Target, a bacterial TfoX C-terminal domain-containing protein (possibly just one domain of it): MSKLSDMENIGPTLEQRLINAGITTPIELRKLGSKSAYVILKEHDIDACINTLYALEGAIQGIRWHDLADDIKADLKRFADSEKK

Starting binder, a 120-residue nanobody: QVQLQESGGGLVQPGGSLRLSCAASGFPSENALMSWVRQAPGEGREWVSSILESDGSTFYAKSVKGRFTIARDNVKNTLYLLMDSLKSDDTAVYYCAKFIILPHGAIKSWGQGTQVTVSS

Here is the predicted structure of the unmutated complex.
Amino acid sequence: MSKLSDMENIGPTLEQRLINAGITTPIELRKLGSKSAYVILKEHDIDACINTLYALEGAIQGIRWHDLADDIKADLKRFADSEKK
Amino acid sequence: QVQLQESGGGLVQPGGSLRLSCAASGFPSENALMSWVRQAPGEGREWVSSILESDGSTFYAKSVKGRFTIARDNVKNTLYLLMDSLKSDDTAVYYCAKFIILPHGAIKSWGQGTQVTVSS
Repeated sequence: MSKLSDMENIGPTLEQRLINAGITTPIELRKLGSKSAYVILKEHDIDACINTLYALEGAIQGIRWHDLADDIKADLKRFADSEKK
Repeated sequence: QVQLQESGGGLVQPGGSLRLSCAASGFPSENALMSWVRQAPGEGREWVSSILESDGSTFYAKSVKGRFTIARDNVKNTLYLLMDSLKSDDTAVYYCAKFIILPHGAIKSWGQGTQVTVSS
């Protein structure tokens, strides 16, 4: 069974945060999508930031977050900015 | 605007069970994440459980997995949290929340909370 930390951008620390929030498998993360997972993490972990959201989206797409398309990054930034409050 | 009203809290002994209800009103949304979040005295909020409105997938914090069940009655527009095997550290105010996930932000609506107290 694939682990979350087998996905791009997800190391042991982010994996543990996701597991603690009840997101335990790559299938679950893909079902939620990056934005929903980010919201759950924010309600559980005050340290979640824009880079977390980029990491989650890249993981779902199977690419490094640095390689996300510019319009995707802009979309995610708008979402993350609205979540700061 | 979504209105959320929790009920069903109370005092219960360790090992006991309780069912929380959350009556929801307002706009239907297929991309909503219906959630329970709790706050113990002197603590920050802790996410407990969510159900994804689009396909009914359920998610549980590690601390409650296997003990709590989230459910939704679409006819009554009501969210439930069935709590079994309650422990003293489950004592908290439990909030119902609706998170509508939009491309450029989440709309978050919160209920007023219902107190759950687990003590011998």

The site was a mostly helical surface where charged residues accompanied the target's hydrophobic Leu32, Val39, Ile40 and Phe79. The binder's CDR3 covered much of it: Phe99 lay against target Val39 and Glu43, Ile101 against target Lys35, Val39 and Phe79, and Lys108 formed salt bridges with target Glu43 and Glu83. Leu33 in CDR1, Phe59 in CDR2 and the framework's Trp47 and Trp110 added more packing. Numbering is sequential along each chain, with no antibody scheme applied.

All structures and outcomes here were computed, not measured. Each step mutated the best binder so far, the incumbent, and was compared with it.

Following leucine 33 to threonine and alanine 106 to arginine, the complex showed greatly impaired predicted binding. Leu33 had rested on target Ile40, and the backbone of Ala106 had hydrogen-bonded to target Glu83. The variant could not be placed reliably, so its contacts offered no way to divide the blame, and both mutations were dropped.

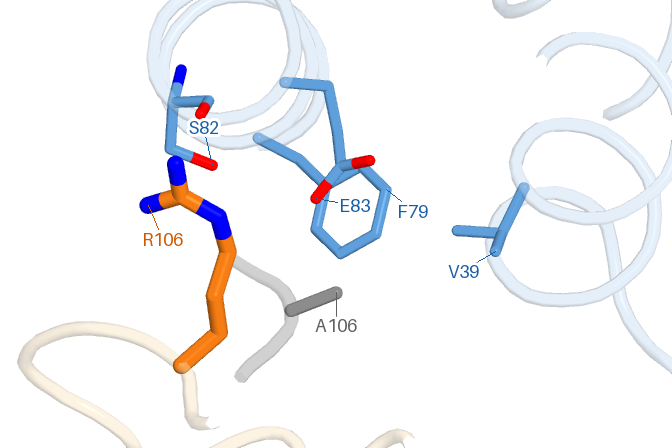
Alanine 106 to arginine, laid onto the earlier pose near target Val39, Phe79, Ser82 and Glu83, with the old side chain gray, the new one orange and target residues blue. In every panel, a dashed line is a polar contact in that particular model; a bond that most other predictions lack is treated as absent in the text.

Put simply, phenylalanine 59 to isoleucine was predicted to leave the binder sticking about as before. Both side chains lay against target Glu28 and Leu32, suggesting that a branched hydrophobic group could stand in for the ring. With nothing gained, Phe59 stayed.

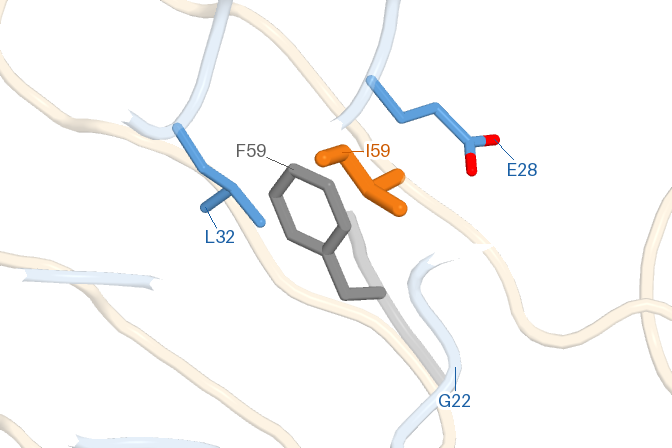
Phenylalanine 59 to isoleucine, beside target Gly22, Glu28 and Leu32.

Next came phenylalanine 99 to serine with histidine 104 to glutamate; the computed verdict was detrimental. Where Phe99 had covered target Val39 and Glu43, serine only grazed Val39. Glu104 brushed target Arg78 and Ser82 without the former backbone hydrogen bond to Ser82. Binder Ile101 also lost target Val39, and Pro103 its bond to target Lys35, as though the loop had loosened. Neither mutation was kept.

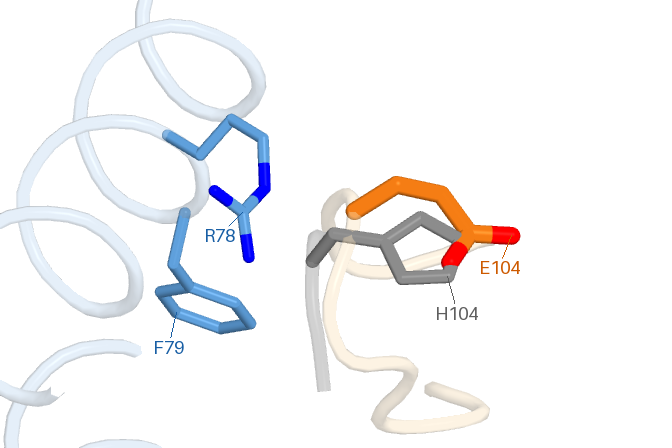
Histidine 104 to glutamate, near target Arg78 and Phe79.

By the model's reckoning, leucine 33 to phenylalanine plus aspartate 55 to threonine gave about as good a binder as the incumbent. The larger Phe33 reached target Ser36 and Val39 as well as Ile40, but binder Ile101 lost its contact with that valine, so gain and loss may have cancelled. In CDR2, Thr55 gave up a faint contact with target Lys31. The incumbent stood.

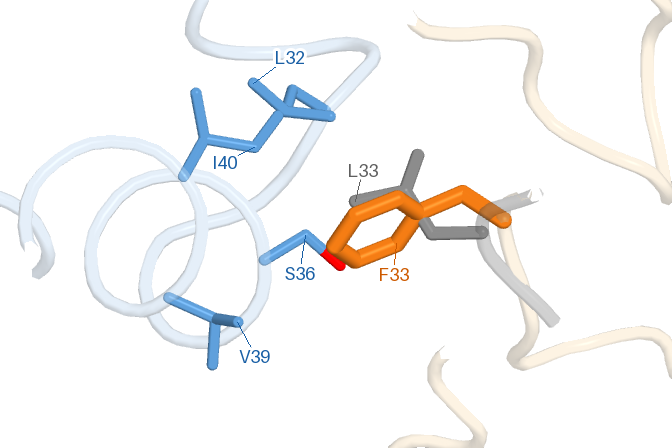
Leucine 33 to phenylalanine, with target Leu32, Ser36, Val39 and Ile40.

After phenylalanine 99 to proline and glycine 105 to alanine, modelled binding fell sharply, and the pair was discarded. No dependable pose emerged. Proline removed the ring that had met target Val39 and Glu43, while alanine replaced a glycine skimming target Phe79, Ser82 and Glu83. Both restrict the backbone, so either could have distorted CDR3.

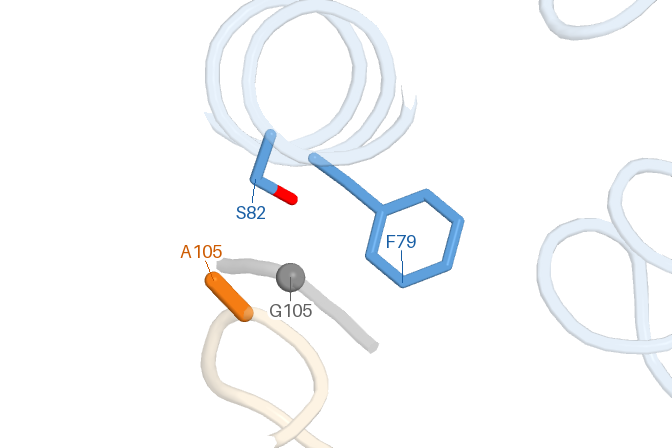
Glycine 105 to alanine, near target Phe79 and Ser82.

Proline 103 to methionine with alanine 106 to arginine was expected to make the binder stick far less tightly. The original residues had made backbone hydrogen bonds to target Lys35 and Glu83, respectively, and the variant's placement was too uncertain to read. Losing proline's rigidity or accommodating a bulky arginine might have upset the loop. Both were left behind.

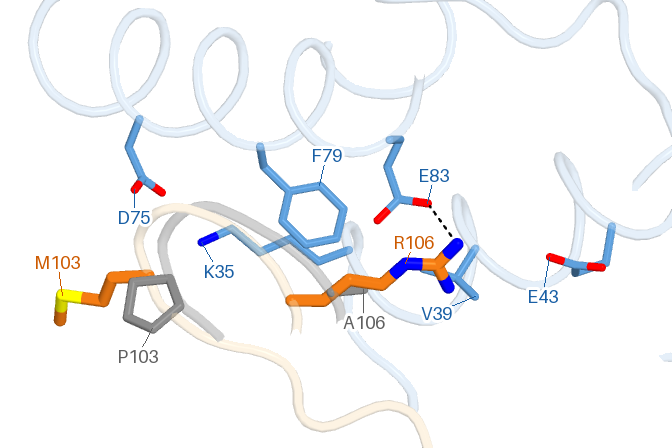
Proline 103 to methionine and alanine 106 to arginine, with target residues including Lys35, Phe79 and Glu83.

For phenylalanine 59 to methionine with phenylalanine 99 to aspartate, the predicted verdict was strongly detrimental. The rings had lain on target Glu28 and Leu32, and on target Val39 and Glu43, respectively. Without a trustworthy pose the cause remained open, although aspartate seemed a poor match for a valine and another acid. The incumbent kept both rings.

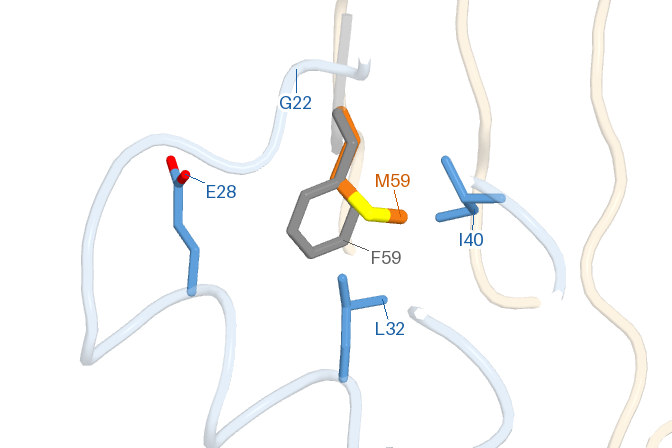
Phenylalanine 59 to methionine, among target Gly22, Glu28, Leu32 and Ile40.

The model rated phenylalanine 59 to tyrosine a weaker binder than the incumbent, and it was set aside. Tyr59 retained target Leu32 but lost Glu28. Since isoleucine had been tolerated, the likely trouble was the added hydroxyl, whose bulk or polarity may have shifted the ring.

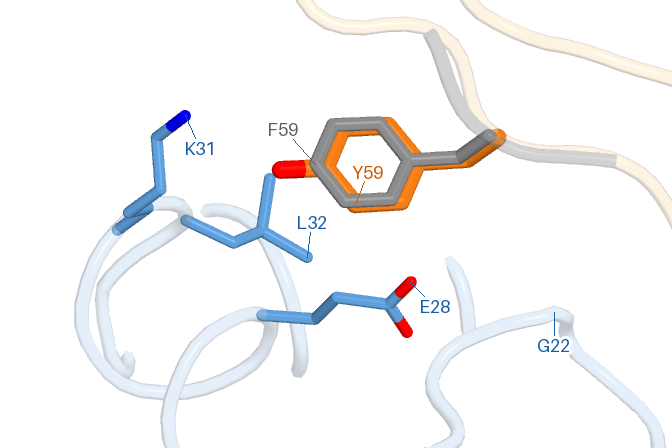
Phenylalanine 59 to tyrosine, beside target Gly22, Glu28, Lys31 and Leu32.

Following leucine 52 to serine in CDR2, predicted binding was essentially unchanged. Leucine had only brushed target Lys31, and serine made no lasting contact. Binder Phe59 also lost target Glu28, which suggested that this loss alone did not explain the tyrosine result. Leu52 was retained.

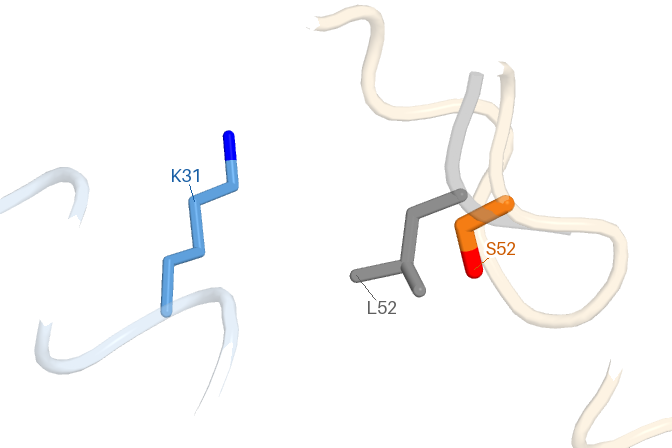
Leucine 52 to serine, near target Lys31.

In short, leucine 33 to asparagine with phenylalanine 99 to histidine made the modelled binder stick much less tightly. Between them, the old side chains had covered target Val39, Ile40 and Glu43. The variant found no convincing position on the target, perhaps because two more polar groups made a poor cover for that largely hydrophobic patch. Neither mutation went forward.

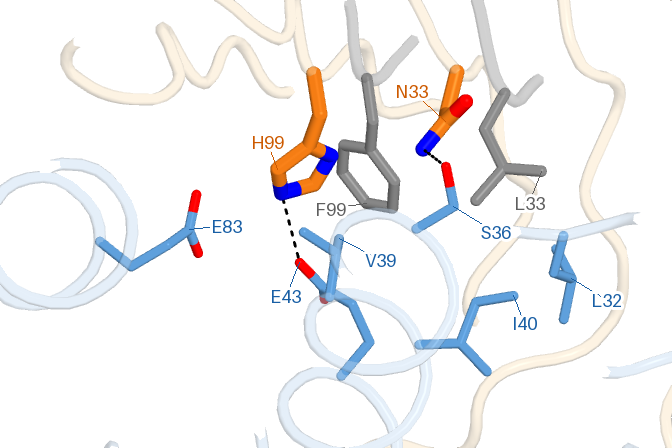
Leucine 33 to asparagine and phenylalanine 99 to histidine, with target residues including Val39, Ile40 and Glu43.

The next step was serine 57 to tyrosine in CDR2; the computed verdict was beneficial. Serine had scarcely reached target Lys31, whereas the ring lay against both target Glu28 and Lys31, and binder Asp55 gained a salt bridge to that lysine. Long charged side chains have hydrocarbon stems that an aromatic ring can cover, and doing so may have steadied the lysine for pairing. This variant became the incumbent.

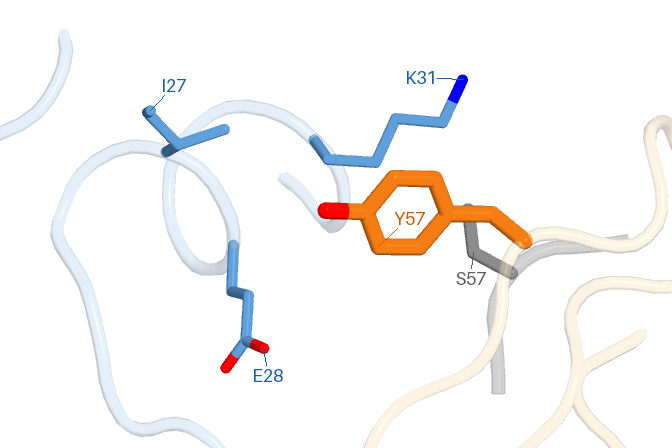
Serine 57 to tyrosine, beside target Ile27, Glu28 and Lys31.

By the model's reckoning, leucine 52 to tyrosine with leucine 102 to phenylalanine gave a far weaker binder than the incumbent. Leu52 had by now settled against target Lys31, while Leu102 in CDR3 only skimmed target Phe79. The variant's pose was unreliable. A second tyrosine near that lysine might have crowded binder Tyr57, but the two mutations could not be judged separately, and both were dropped.

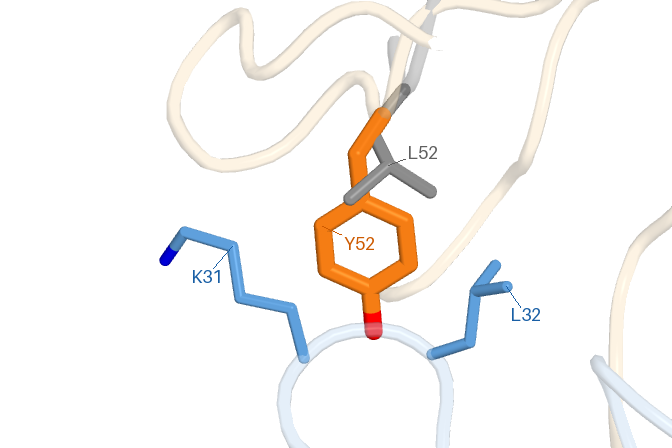
Leucine 52 to tyrosine, near target Lys31 and Leu32.

Following alanine 106 to valine, the complex showed impaired predicted binding. Valine packed against target Phe79 and Glu83, but the backbone hydrogen bond to Glu83 disappeared, and binder Ile101 lost a contact with target Ser36. The branched side chain may have nudged the loop enough to outweigh its extra packing. The incumbent kept Ala106.

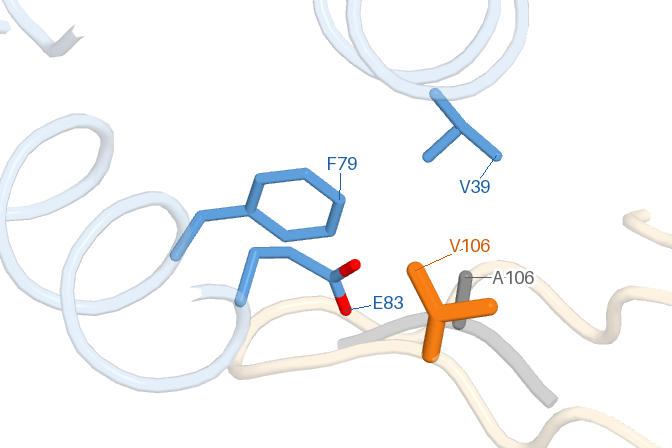
Alanine 106 to valine, among target Val39, Phe79 and Glu83.

Put simply, isoleucine 100 to threonine with glycine 105 to lysine was predicted to make the binder stick more tightly. The contacts of these two CDR3 residues did not explain it: position 100 had no stable partner before or after, and Lys105 merely grazed target Phe79 and Ser82. The visible gains were in the framework, where binder Trp47 formed a backbone-to-backbone hydrogen bond with target Glu43 and packed against target His44. A change in loop shape might have reseated the nanobody, though neither mutation could be credited alone. Both entered the new incumbent.

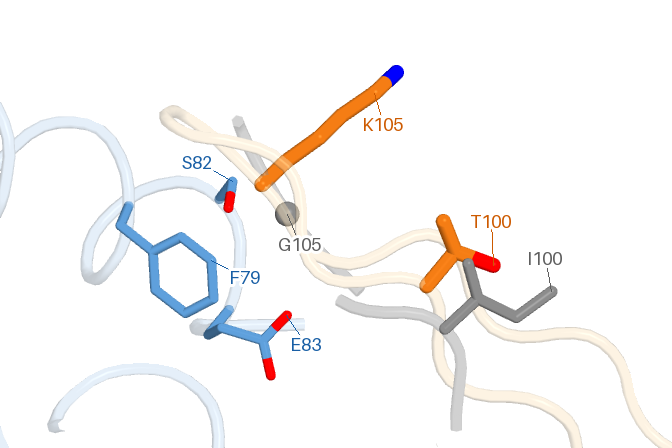
Isoleucine 100 to threonine and glycine 105 to lysine, with target Phe79, Ser82 and Glu83.

For leucine 102 to phenylalanine together with alanine 106 to valine, the predicted verdict was beneficial, and both were carried forward. Phe102, like the leucine, only brushed target Lys35 and Phe79. Alanine had been resting on target Phe79 alone, whereas Val106 packed against target Val39, Phe79 and Glu83 and made a backbone hydrogen bond to target Ser82. Binder Lys108 also gained packing against that glutamate.

Both mutations had appeared in earlier losing steps. This time, however, Ala106 no longer had a hydrogen bond to target Glu83 to give up, so valine may have added packing at less cost. Whether the difference came from Phe102 or from the loop now carrying Thr100 and Lys105 remained unresolved.

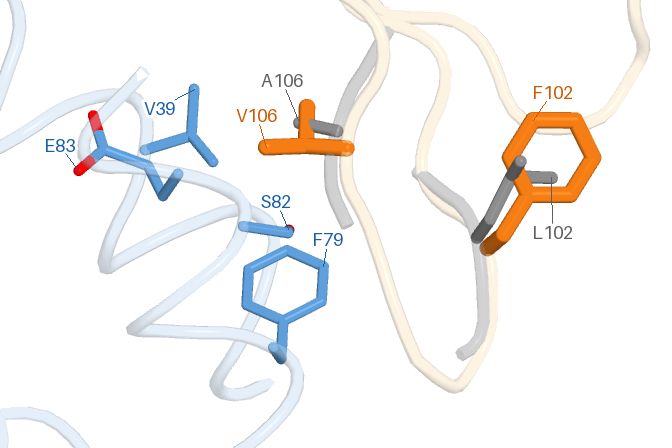
Leucine 102 to phenylalanine and alanine 106 to valine, near target Val39, Phe79, Ser82 and Glu83.

The model judged tyrosine 57 to serine plus lysine 108 to arginine a much weaker binder than the incumbent. Tyr57 had been hydrogen-bonding to target Glu28 and covering target Lys31, and serine kept only a glancing contact with the lysine. Binder Leu52 and Asp55 lost their hold on that lysine too, and binder Glu46 came away from target His44. New contacts from binder Ile101 to target Lys35 and from binder His104 to target Ser82 did not compensate. Since Arg108 preserved both salt bridges, though not the packing on target Glu83, the reversion at 57 was the likelier cause. The pair was rejected.

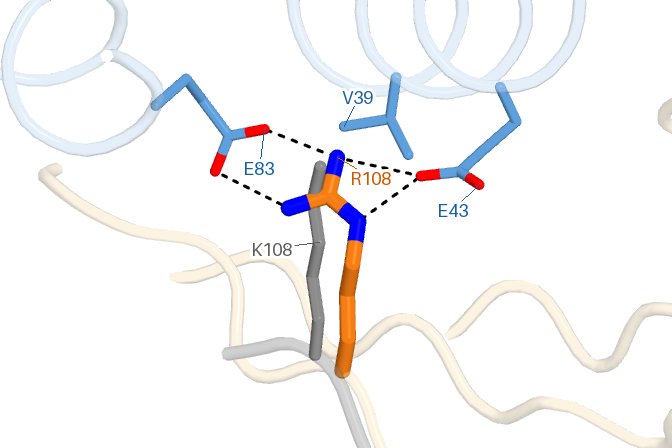
Lysine 108 to arginine, near target Val39, Glu43 and Glu83.

Following phenylalanine 99 to asparagine, computed binding was severely impaired. Asparagine still met target Val39 but no longer reached Glu43. The losses spread: binder Leu33 left target Ser36, binder Arg45 lost its salt bridge to target Glu43, and binder Glu46 left target His44. As a lone mutation, this gave direct evidence that position 99 mattered, probably because the large nonpolar ring helped seat the surrounding interface. Phe99 stayed.

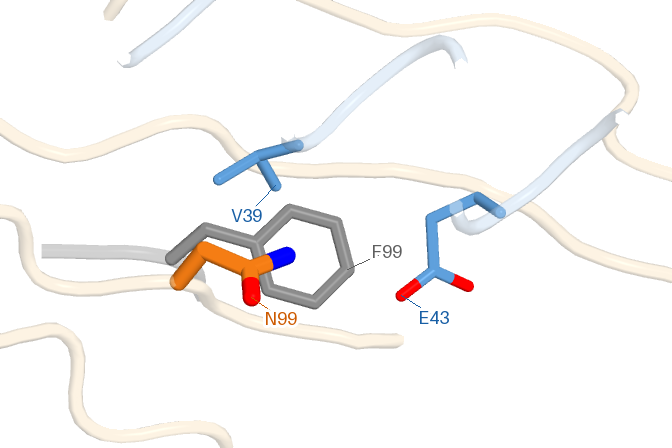
Phenylalanine 99 to asparagine, beside target Val39 and Glu43.

The best design overall carried serine 57 to tyrosine, isoleucine 100 to threonine, leucine 102 to phenylalanine, glycine 105 to lysine and alanine 106 to valine. It was predicted to bind far better than the starting nanobody, with a confidently modelled interface.

Final sequence: QVQLQESGGGLVQPGGSLRLSCAASGFPSENALMSWVRQAPGEGREWVSSILESDGYTFYAKSVKGRFTIARDNVKNTLYLLMDSLKSDDTAVYYCAKFTIFPHKVIKSWGQGTQVTVSS

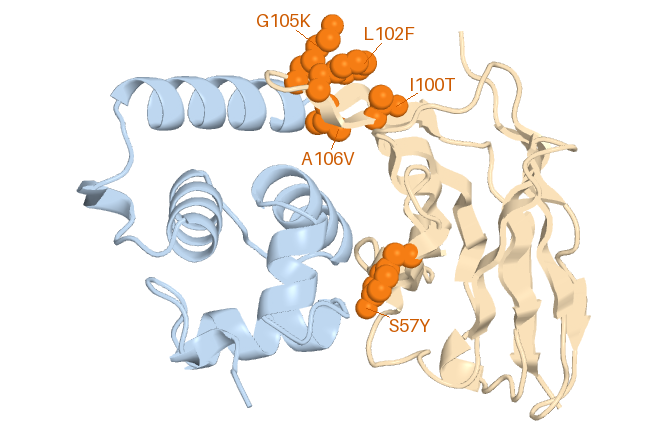
The whole final complex, with the target pale blue, the binder pale orange and the side chains that differ from the start as orange spheres.

Against this target, the predictions favored a hydrophobic center, with binder Leu33, Trp47, Phe99 and Ile101 covering target Val39, Ile40 and Phe79. Position 99 was best left as phenylalanine, since every variant that replaced it fared worse. Position 33 accepted leucine or, in one paired step, phenylalanine, and position 59 accepted phenylalanine or isoleucine over target Leu32. Valine at 106 extended the packing, but was favored only in the company of Thr100, Phe102 and Lys105.

Around that center, the predictions favored tyrosine at 57 against target Glu28 and Lys31, supported by binder Asp55, and a positive side chain at 108 between target Glu43 and Glu83. Framework residues 45 to 47 also met target Glu43, His44 and Asp45, and so looked worth preserving. The things to avoid were polar residues or proline at 99 and tyrosine at 59. Polar residues at 33, tyrosine at 52 and arginine at 106 were also suspect, although each was seen only alongside another mutation.